The surface we are looking at is a stretch of helices and adjoining loops on a bacterial DUF86 domain-containing protein, where greasy side chains lie among charged ones. An 84-residue minibinder covers it with its second and third helices. Every structure and every effect on binding here is computed, not measured.

Here is the target: MFDISSTDRATEFFIFDIYIAVLKIKHTASKFNSTQELFHSYTDWDSVIREFEIIGKANKYLPRDNLFEKDKTKVVDFRNYITHAYFGIDPDRVWNIINNNLDEILDSVIKLIENIDSDLKHELIDSFIEDNKYLDFVVKELEKLKR

And here is the starting binder: GNEEEAERMLEELERALREAVRNPKFPENLEEQLRFAIAFGREMLREIEEEGSEDEEEEYRDLFQRLRRIRRIIMRVAKRAASQ

Here is the predicted structure of the unmutated complex.
Amino acid sequence: MFDISSTDRATEFFIFDIYIAVLKIKHTASKFNSTQELFHSYTDWDSVIREFEIIGKANKYLPRDNLFEKDKTKVVDFRNYITHAYFGIDPDRVWNIINNNLDEILDSVIKLIENIDSDLKHELIDSFIEDNKYLDFVVKELEKLKR
Amino acid sequence: GNEEEAERMLEELERALREAVRNPKFPENLEEQLRFAIAFGREMLREIEEEGSEDEEEEYRDLFQRLRRIRRIIMRVAKRAASQ
Repeated sequence: MFDISSTDRATEFFIFDIYIAVLKIKHTASKFNSTQELFHSYTDWDSVIREFEIIGKANKYLPRDNLFEKDKTKVVDFRNYITHAYFGIDPDRVWNIINNNLDEILDSVIKLIENIDSDLKHELIDSFIEDNKYLDFVVKELEKLKR
Repeated sequence: GNEEEAERMLEELERALREAVRNPKFPENLEEQLRFAIAFGREMLREIEEEGSEDEEEEYRDLFQRLRRIRRIIMRVAKRAASQ
């Protein structure tokens, strides 16, 4: 757990990592109708796993009490699972998290983004659009946040 | 190596922000938020060094990307303030 005892605030630079990673997972998974279809598409599977790793790492730097339920968020548990998976990753667990938990995480992240200082929010959005300009579905969603 | 480069980038960011805010048209709300962002960068560096992660190279690459984003924002806002 990251301990910054002199400060207890979320950093706005990590919230967007989670937002974009969730968008990428949802986009990739939308092509499939079952665990097995996703798992057997190894490039899509690898992409989803990498994005979950990004979510887990970014969440490490958020305030302890703000984004997810600390004791019940499956994303935090899933990050620990992925980073220490000595026996392989269970594809059904990944599929379950995608279909049953990502929307709640997305809603929570959007609320945190909306609470960012408006000037900083727009600068961050522009920076992430620049970095992701070849991903139309990401840019489209980021543009919606500027409104 | 990576530790020295990260420290150099953080010092550069602190100096760049200090110079940028000498212009009174630099937005005060952005100054505060960018100071917090730089402080988080320092905490990230401390955490990388204390934990000794097996993925140390990846953690430094992530830190550098975030520091470059902060620099980009400082420079863009400073340029805009200077042109007013």

Each step makes replacements in the binder and compares the result with the parent, the best design so far.

We begin with F40Q. The binder's Phe40, in helix 2, rests on the target's Phe2, Ile4, Ala10 and Thr11. Against the parent, the replacement is predicted to leave binding about the same. Glutamine keeps Ala10 and reaches the target's Phe14, so the ring seems dispensable. The parent stays.

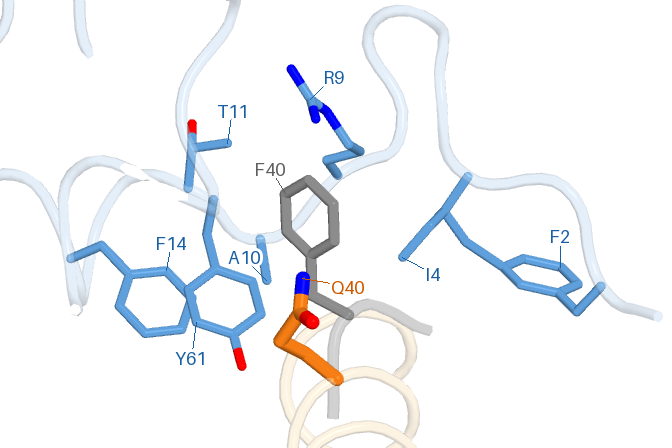
F40Q beside the target's Phe2, Ile4, Ala10, Thr11 and Phe14, with the old side chain gray, the new one orange and target residues blue. Only one of the repeated predictions is pictured each time, with dashes for its possible hydrogen bonds; the text goes by what most predictions agree on, which may be fewer bonds.

Next is R80L, in helix 3, where the binder's arginine forms a salt bridge with the target's Glu123. For this variant, the predicted strength of binding shrinks. Leucine only grazes Glu123, and losing the charge pair is the likely cost.

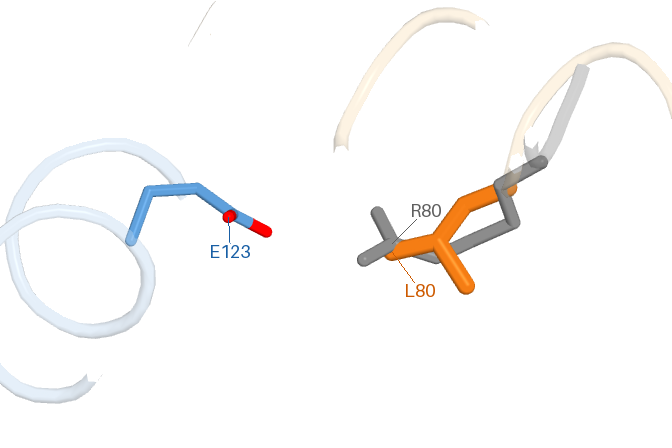
R80L with the target's Glu123.

Now R69F. The binder's Arg69 hydrogen-bonds to the target's Ser127, lies against Phe128 and pairs with Asp131. With this replacement, the binder is modelled to hold the target more loosely. The ring touches all of those residues, plus Phe13 and Leu124, but offers no charge, and the binder's Arg72 loses its hydrogen bonds to Ser127. Extra greasy contact apparently cannot repay the polar losses.

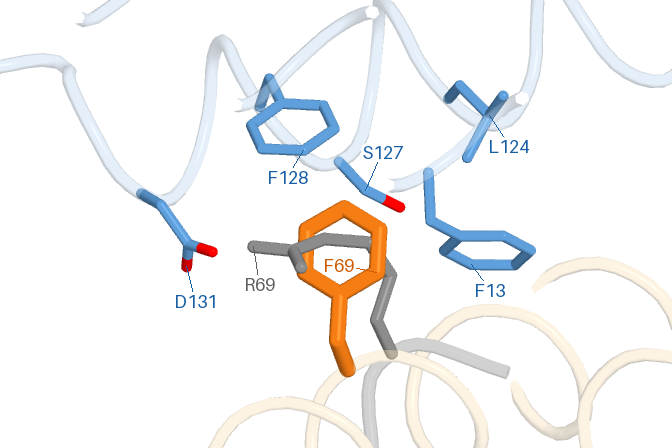
R69F among the target's Phe13, Leu124, Ser127, Phe128 and Asp131.

R72L replaces that neighboring arginine, which hydrogen-bonds to the target's Ser127, touches Glu130 and pairs with Asp131. The expected effect on affinity is detrimental. Leucine merely leans on Ser127, which suggests that this acidic corner wants a positive partner.

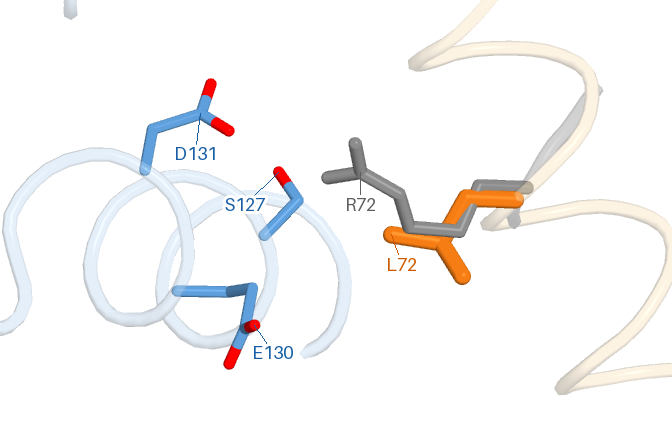
R72L with the target's Ser127, Glu130 and Asp131.

Back in helix 2, E47I replaces a glutamate paired with the target's Lys60. The predicted affinity holds roughly steady. Isoleucine finds no lasting contact, so that salt bridge probably contributes little, or a new one between the binder's Arg76 and the target's Asp126 compensates. We keep the parent.

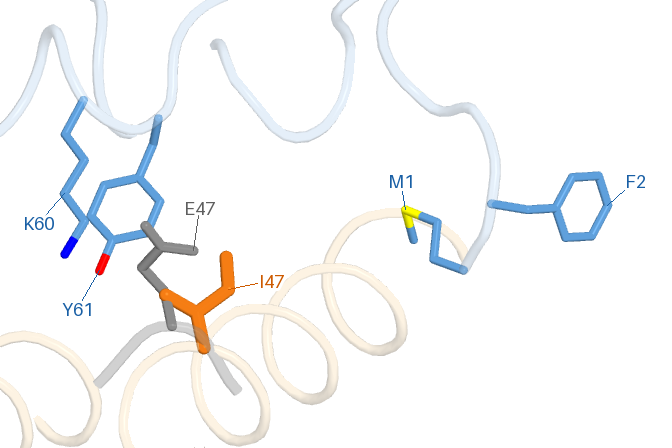
E47I near the target's Lys60 and Tyr61.

With F40S we return to the ring lying on the target's Phe2, Ile4, Ala10 and Thr11. This variant is expected to roughly equal the parent in binding. Serine touches only the target's Phe14, so even bulk seems optional here. Again the parent stays.

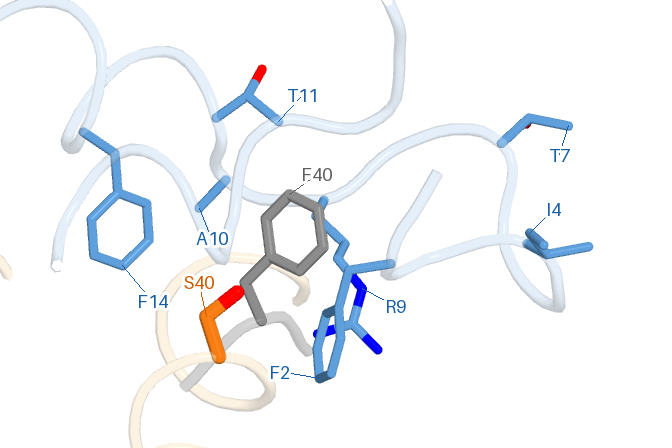
F40S with the target's Phe2, Ile4, Ala10, Thr11 and Phe14.

L30I and E58S arrive together. The binder's Leu30, in helix 2, sits on the target's Asp119 and Leu120, while its Glu58, in helix 3, pairs with the target's Arg50. The two are predicted to make a poorer binder. Isoleucine keeps leucine's partners, and serine scarcely reaches Arg50. The missing salt bridge or the altered branching could be responsible, and we cannot separate them.

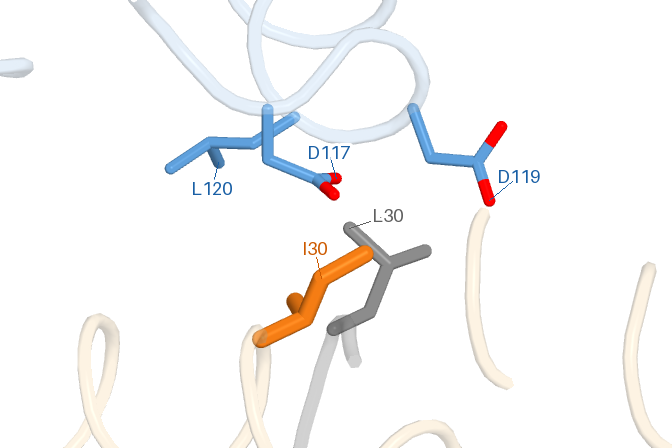
L30I with the target's Asp117, Asp119 and Leu120.

R69K revisits the arginine that meets the target's Ser127, Phe128 and Asp131. The computed strength of binding drops. Lysine still pairs with Asp131 and touches Phe128, but lets go of Ser127. Charge alone seems insufficient, and arginine's longer reach and broad, flat tip may suit the site better than either lysine or phenylalanine.

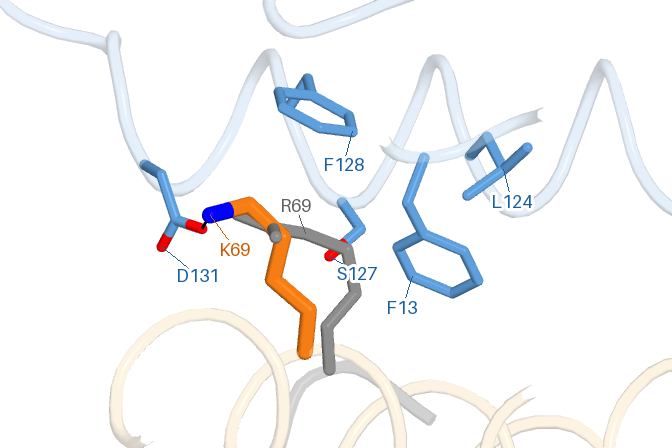
R69K among the target's Phe13, Ser127, Phe128 and Asp131.

F36G removes a helix 2 side chain that lies against the target's Arg9. This variant is predicted to bind much as the parent does. Glycine just brushes the target's Thr7 and Ala10, so the ring was probably adding little. The parent is unchanged.

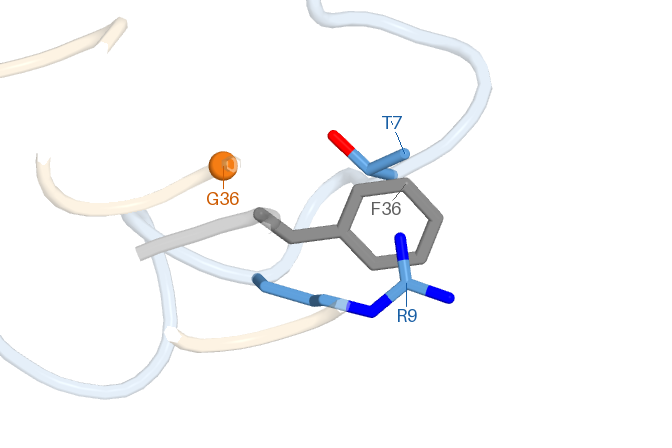
F36G with the target's Thr7 and Arg9.

Now R66H, in helix 3. The binder's Arg66 hydrogen-bonds to the backbone of the target's Phe13, touches Phe14 and pairs with Asp17. The predicted effect on affinity is beneficial. Histidine gives up those polar links and settles against both phenylalanines. The binder's Glu58 and Asp62 now reach the target's Lys57, and Asp62 hydrogen-bonds to the target's Tyr61, although the binder's Arg69 releases Ser127 and its salt bridge to Asp131. A compact ring may fit this aromatic patch better and let the helix reseat. This becomes the parent.

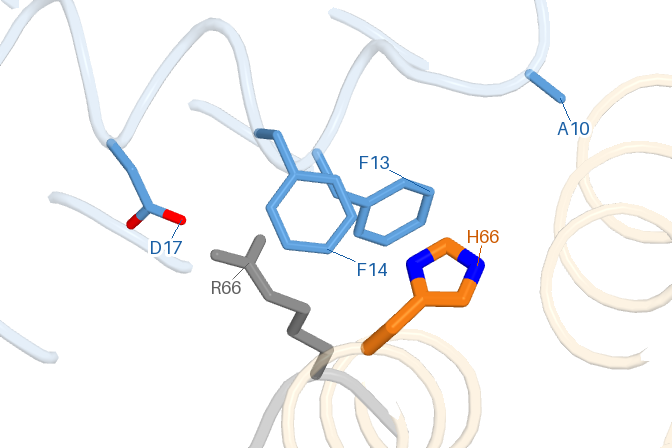
R66H with the target's Ala10, Phe13, Phe14 and Asp17.

On that parent we try R72N, where the arginine still bonds to the target's Ser127 and Asp131. The predicted affinity declines. Asparagine keeps no steady hold on the target. Though polar, it is presumably too short, and like leucine it lacks the charge.

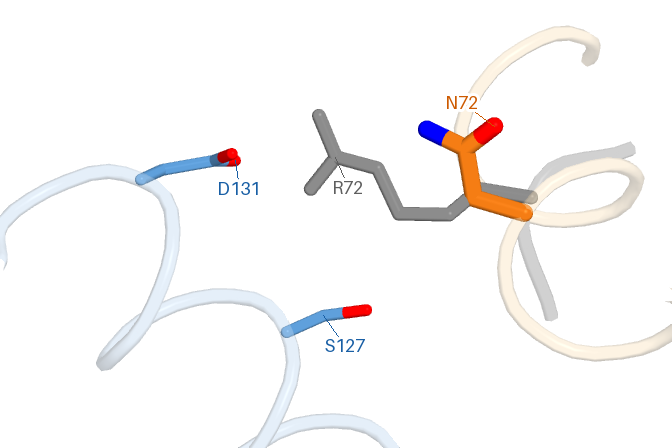
R72N with the target's Ser127 and Asp131.

Q33V replaces a helix 2 glutamine nestled against the target's Asp117 and Leu120. This variant is expected to fall far short of the parent in binding. Valine keeps Leu120 but trades Asp117 for the target's Arg9. Farther off, the binder's Asp62 loses its hydrogen bond to the target's Tyr61, and like charges approach: binder Glu58 with target Glu53, and binder Arg61 with target Arg50. The short, branched side chain may shift the way the whole binder sits.

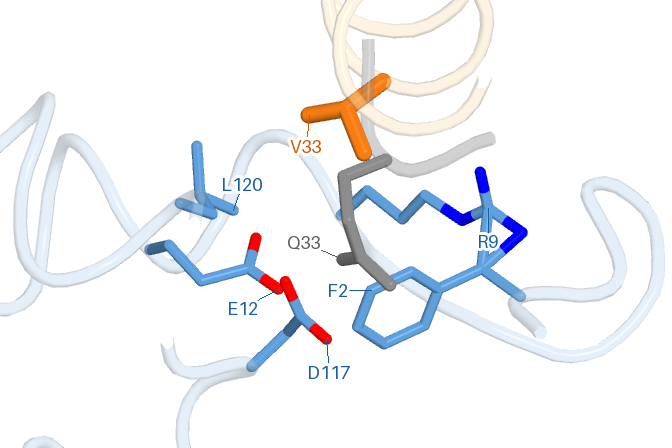
Q33V with the target's Arg9, Asp117 and Leu120.

F40L and M44I change adjacent turns of helix 2. In this parent, Phe40 touches the target's Ala10, Thr11 and Tyr61, and Met44 touches the target's Phe14 and Tyr61. The pair is predicted to leave us a poorer binder. Leucine trades Ala10 for Phe14 and isoleucine keeps methionine's partners, but the binder's helix 3 loses its links to the target's Lys57 and its hydrogen bond to Tyr61. Since position 40 has been tolerant, we might suspect the stiffer isoleucine, though nothing isolates it.

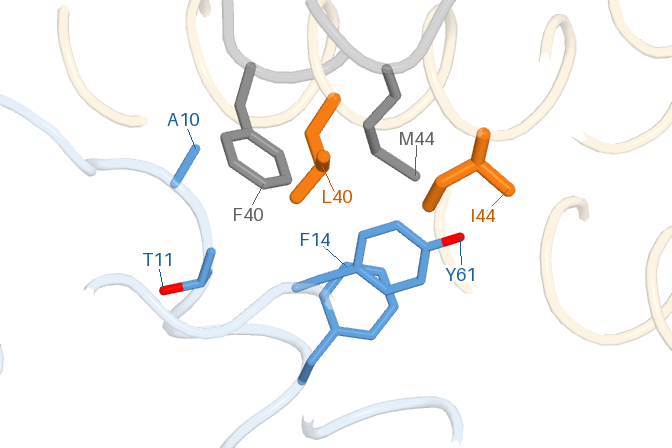
F40L and M44I with the target's Ala10, Thr11, Phe14 and Tyr61.

F40Y adds a hydroxyl to the same ring beside the target's Ala10, Thr11 and Tyr61. The modelled strength of binding stays about where it was. Tyrosine exchanges Tyr61 for the target's Ile4, another sign that this position accepts varied side chains. We keep phenylalanine.

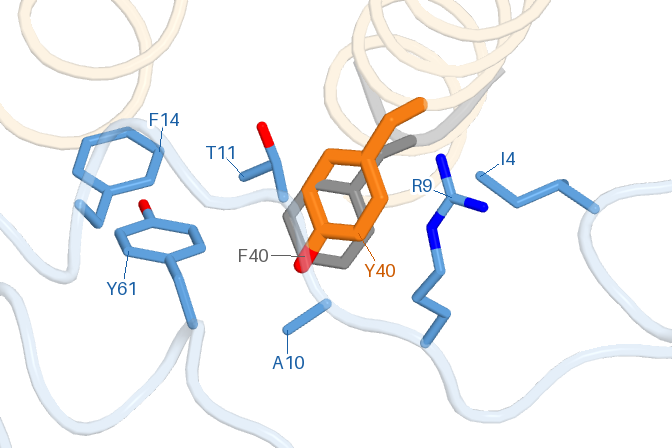
F40Y with the target's Ile4, Ala10, Thr11 and Tyr61.

Next, F36R. In the current parent, Phe36 makes only glancing contact with the target's Ala10. With this replacement, the binder is predicted to grip the target more tightly. Arginine forms salt bridges with the target's Asp8 and Glu12, hydrogen-bonds to the backbone of Arg9 and rests on Ala10. It likely exploits acidic partners that neither phenylalanine nor glycine could use. We carry it forward.

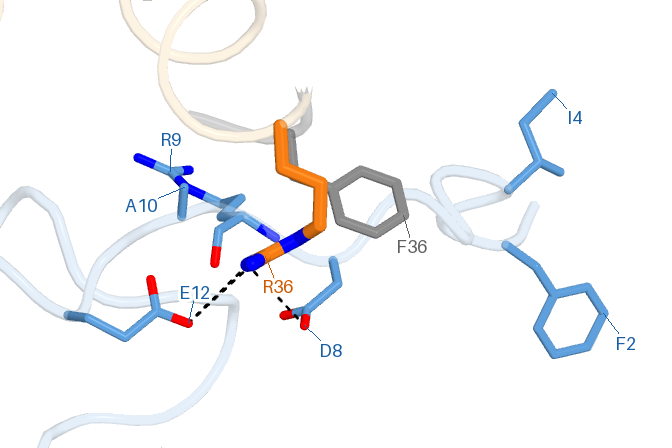
F36R with the target's Asp8, Arg9, Ala10 and Glu12.

I70T and R72K both fall in helix 3. Ile70 lies on the target's Phe13, and Arg72 bonds to the target's Ser127 and Asp131. Together, their expected effect on affinity is beneficial. Threonine hardly meets Phe13, while lysine gives up Ser127 and pairs with both Glu130 and Asp131. The binder's Glu47 also gains a salt bridge to the target's Arg9. Keeping a positive charge at 72 fits what leucine and asparagine suggested, but neither replacement can take the credit alone. Both are kept.

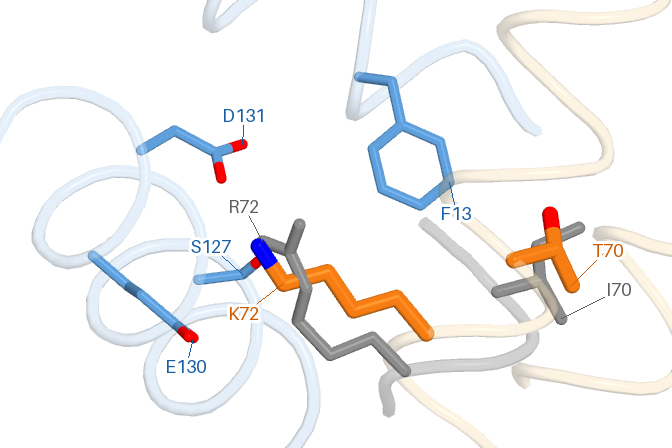
I70T and R72K with the target's Phe13, Ser127, Glu130 and Asp131.

That gives us the best design overall, carrying F36R, R66H, I70T and R72K. It is predicted to bind far better than the start, with a confidently modelled interface.

Here is its sequence: GNEEEAERMLEELERALREAVRNPKFPENLEEQLRRAIAFGREMLREIEEEGSEDEEEEYRDLFQHLRRTRKIIMRVAKRAASQ

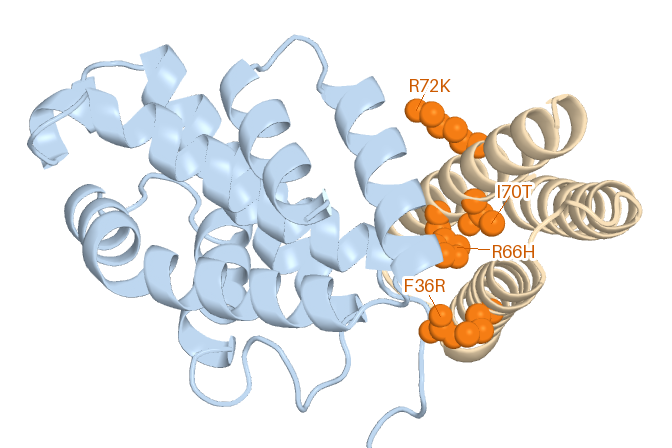
The whole final complex, with the target pale blue, the binder pale orange and the side chains that differ from the start as orange spheres.

So what does this target want? The predictions favor long, positive side chains facing its acidic residues: arginine at binder position 36 for Glu12, arginine at 80 for Glu123, and lysine or arginine at 72 for the corner around Glu130 and Asp131. They also favor arginine at 69, which ends up against the target's Phe13 and Phe128 and paired with Asp17. At 66 they prefer a compact histidine against the target's Phe13, even at the price of arginine's salt bridge, and at 33 a glutamine against the target's Asp117 and Leu120.

Binder position 40 tolerates small, polar or aromatic side chains, and 47 could spare its charge when that was tried. Threonine at 70 is supported only alongside lysine at 72. The things to avoid, as predicted, are uncharged residues at 72 or 80, lysine or phenylalanine at 69, the pairs L30I with E58S and F40L with M44I, and above all valine at 33.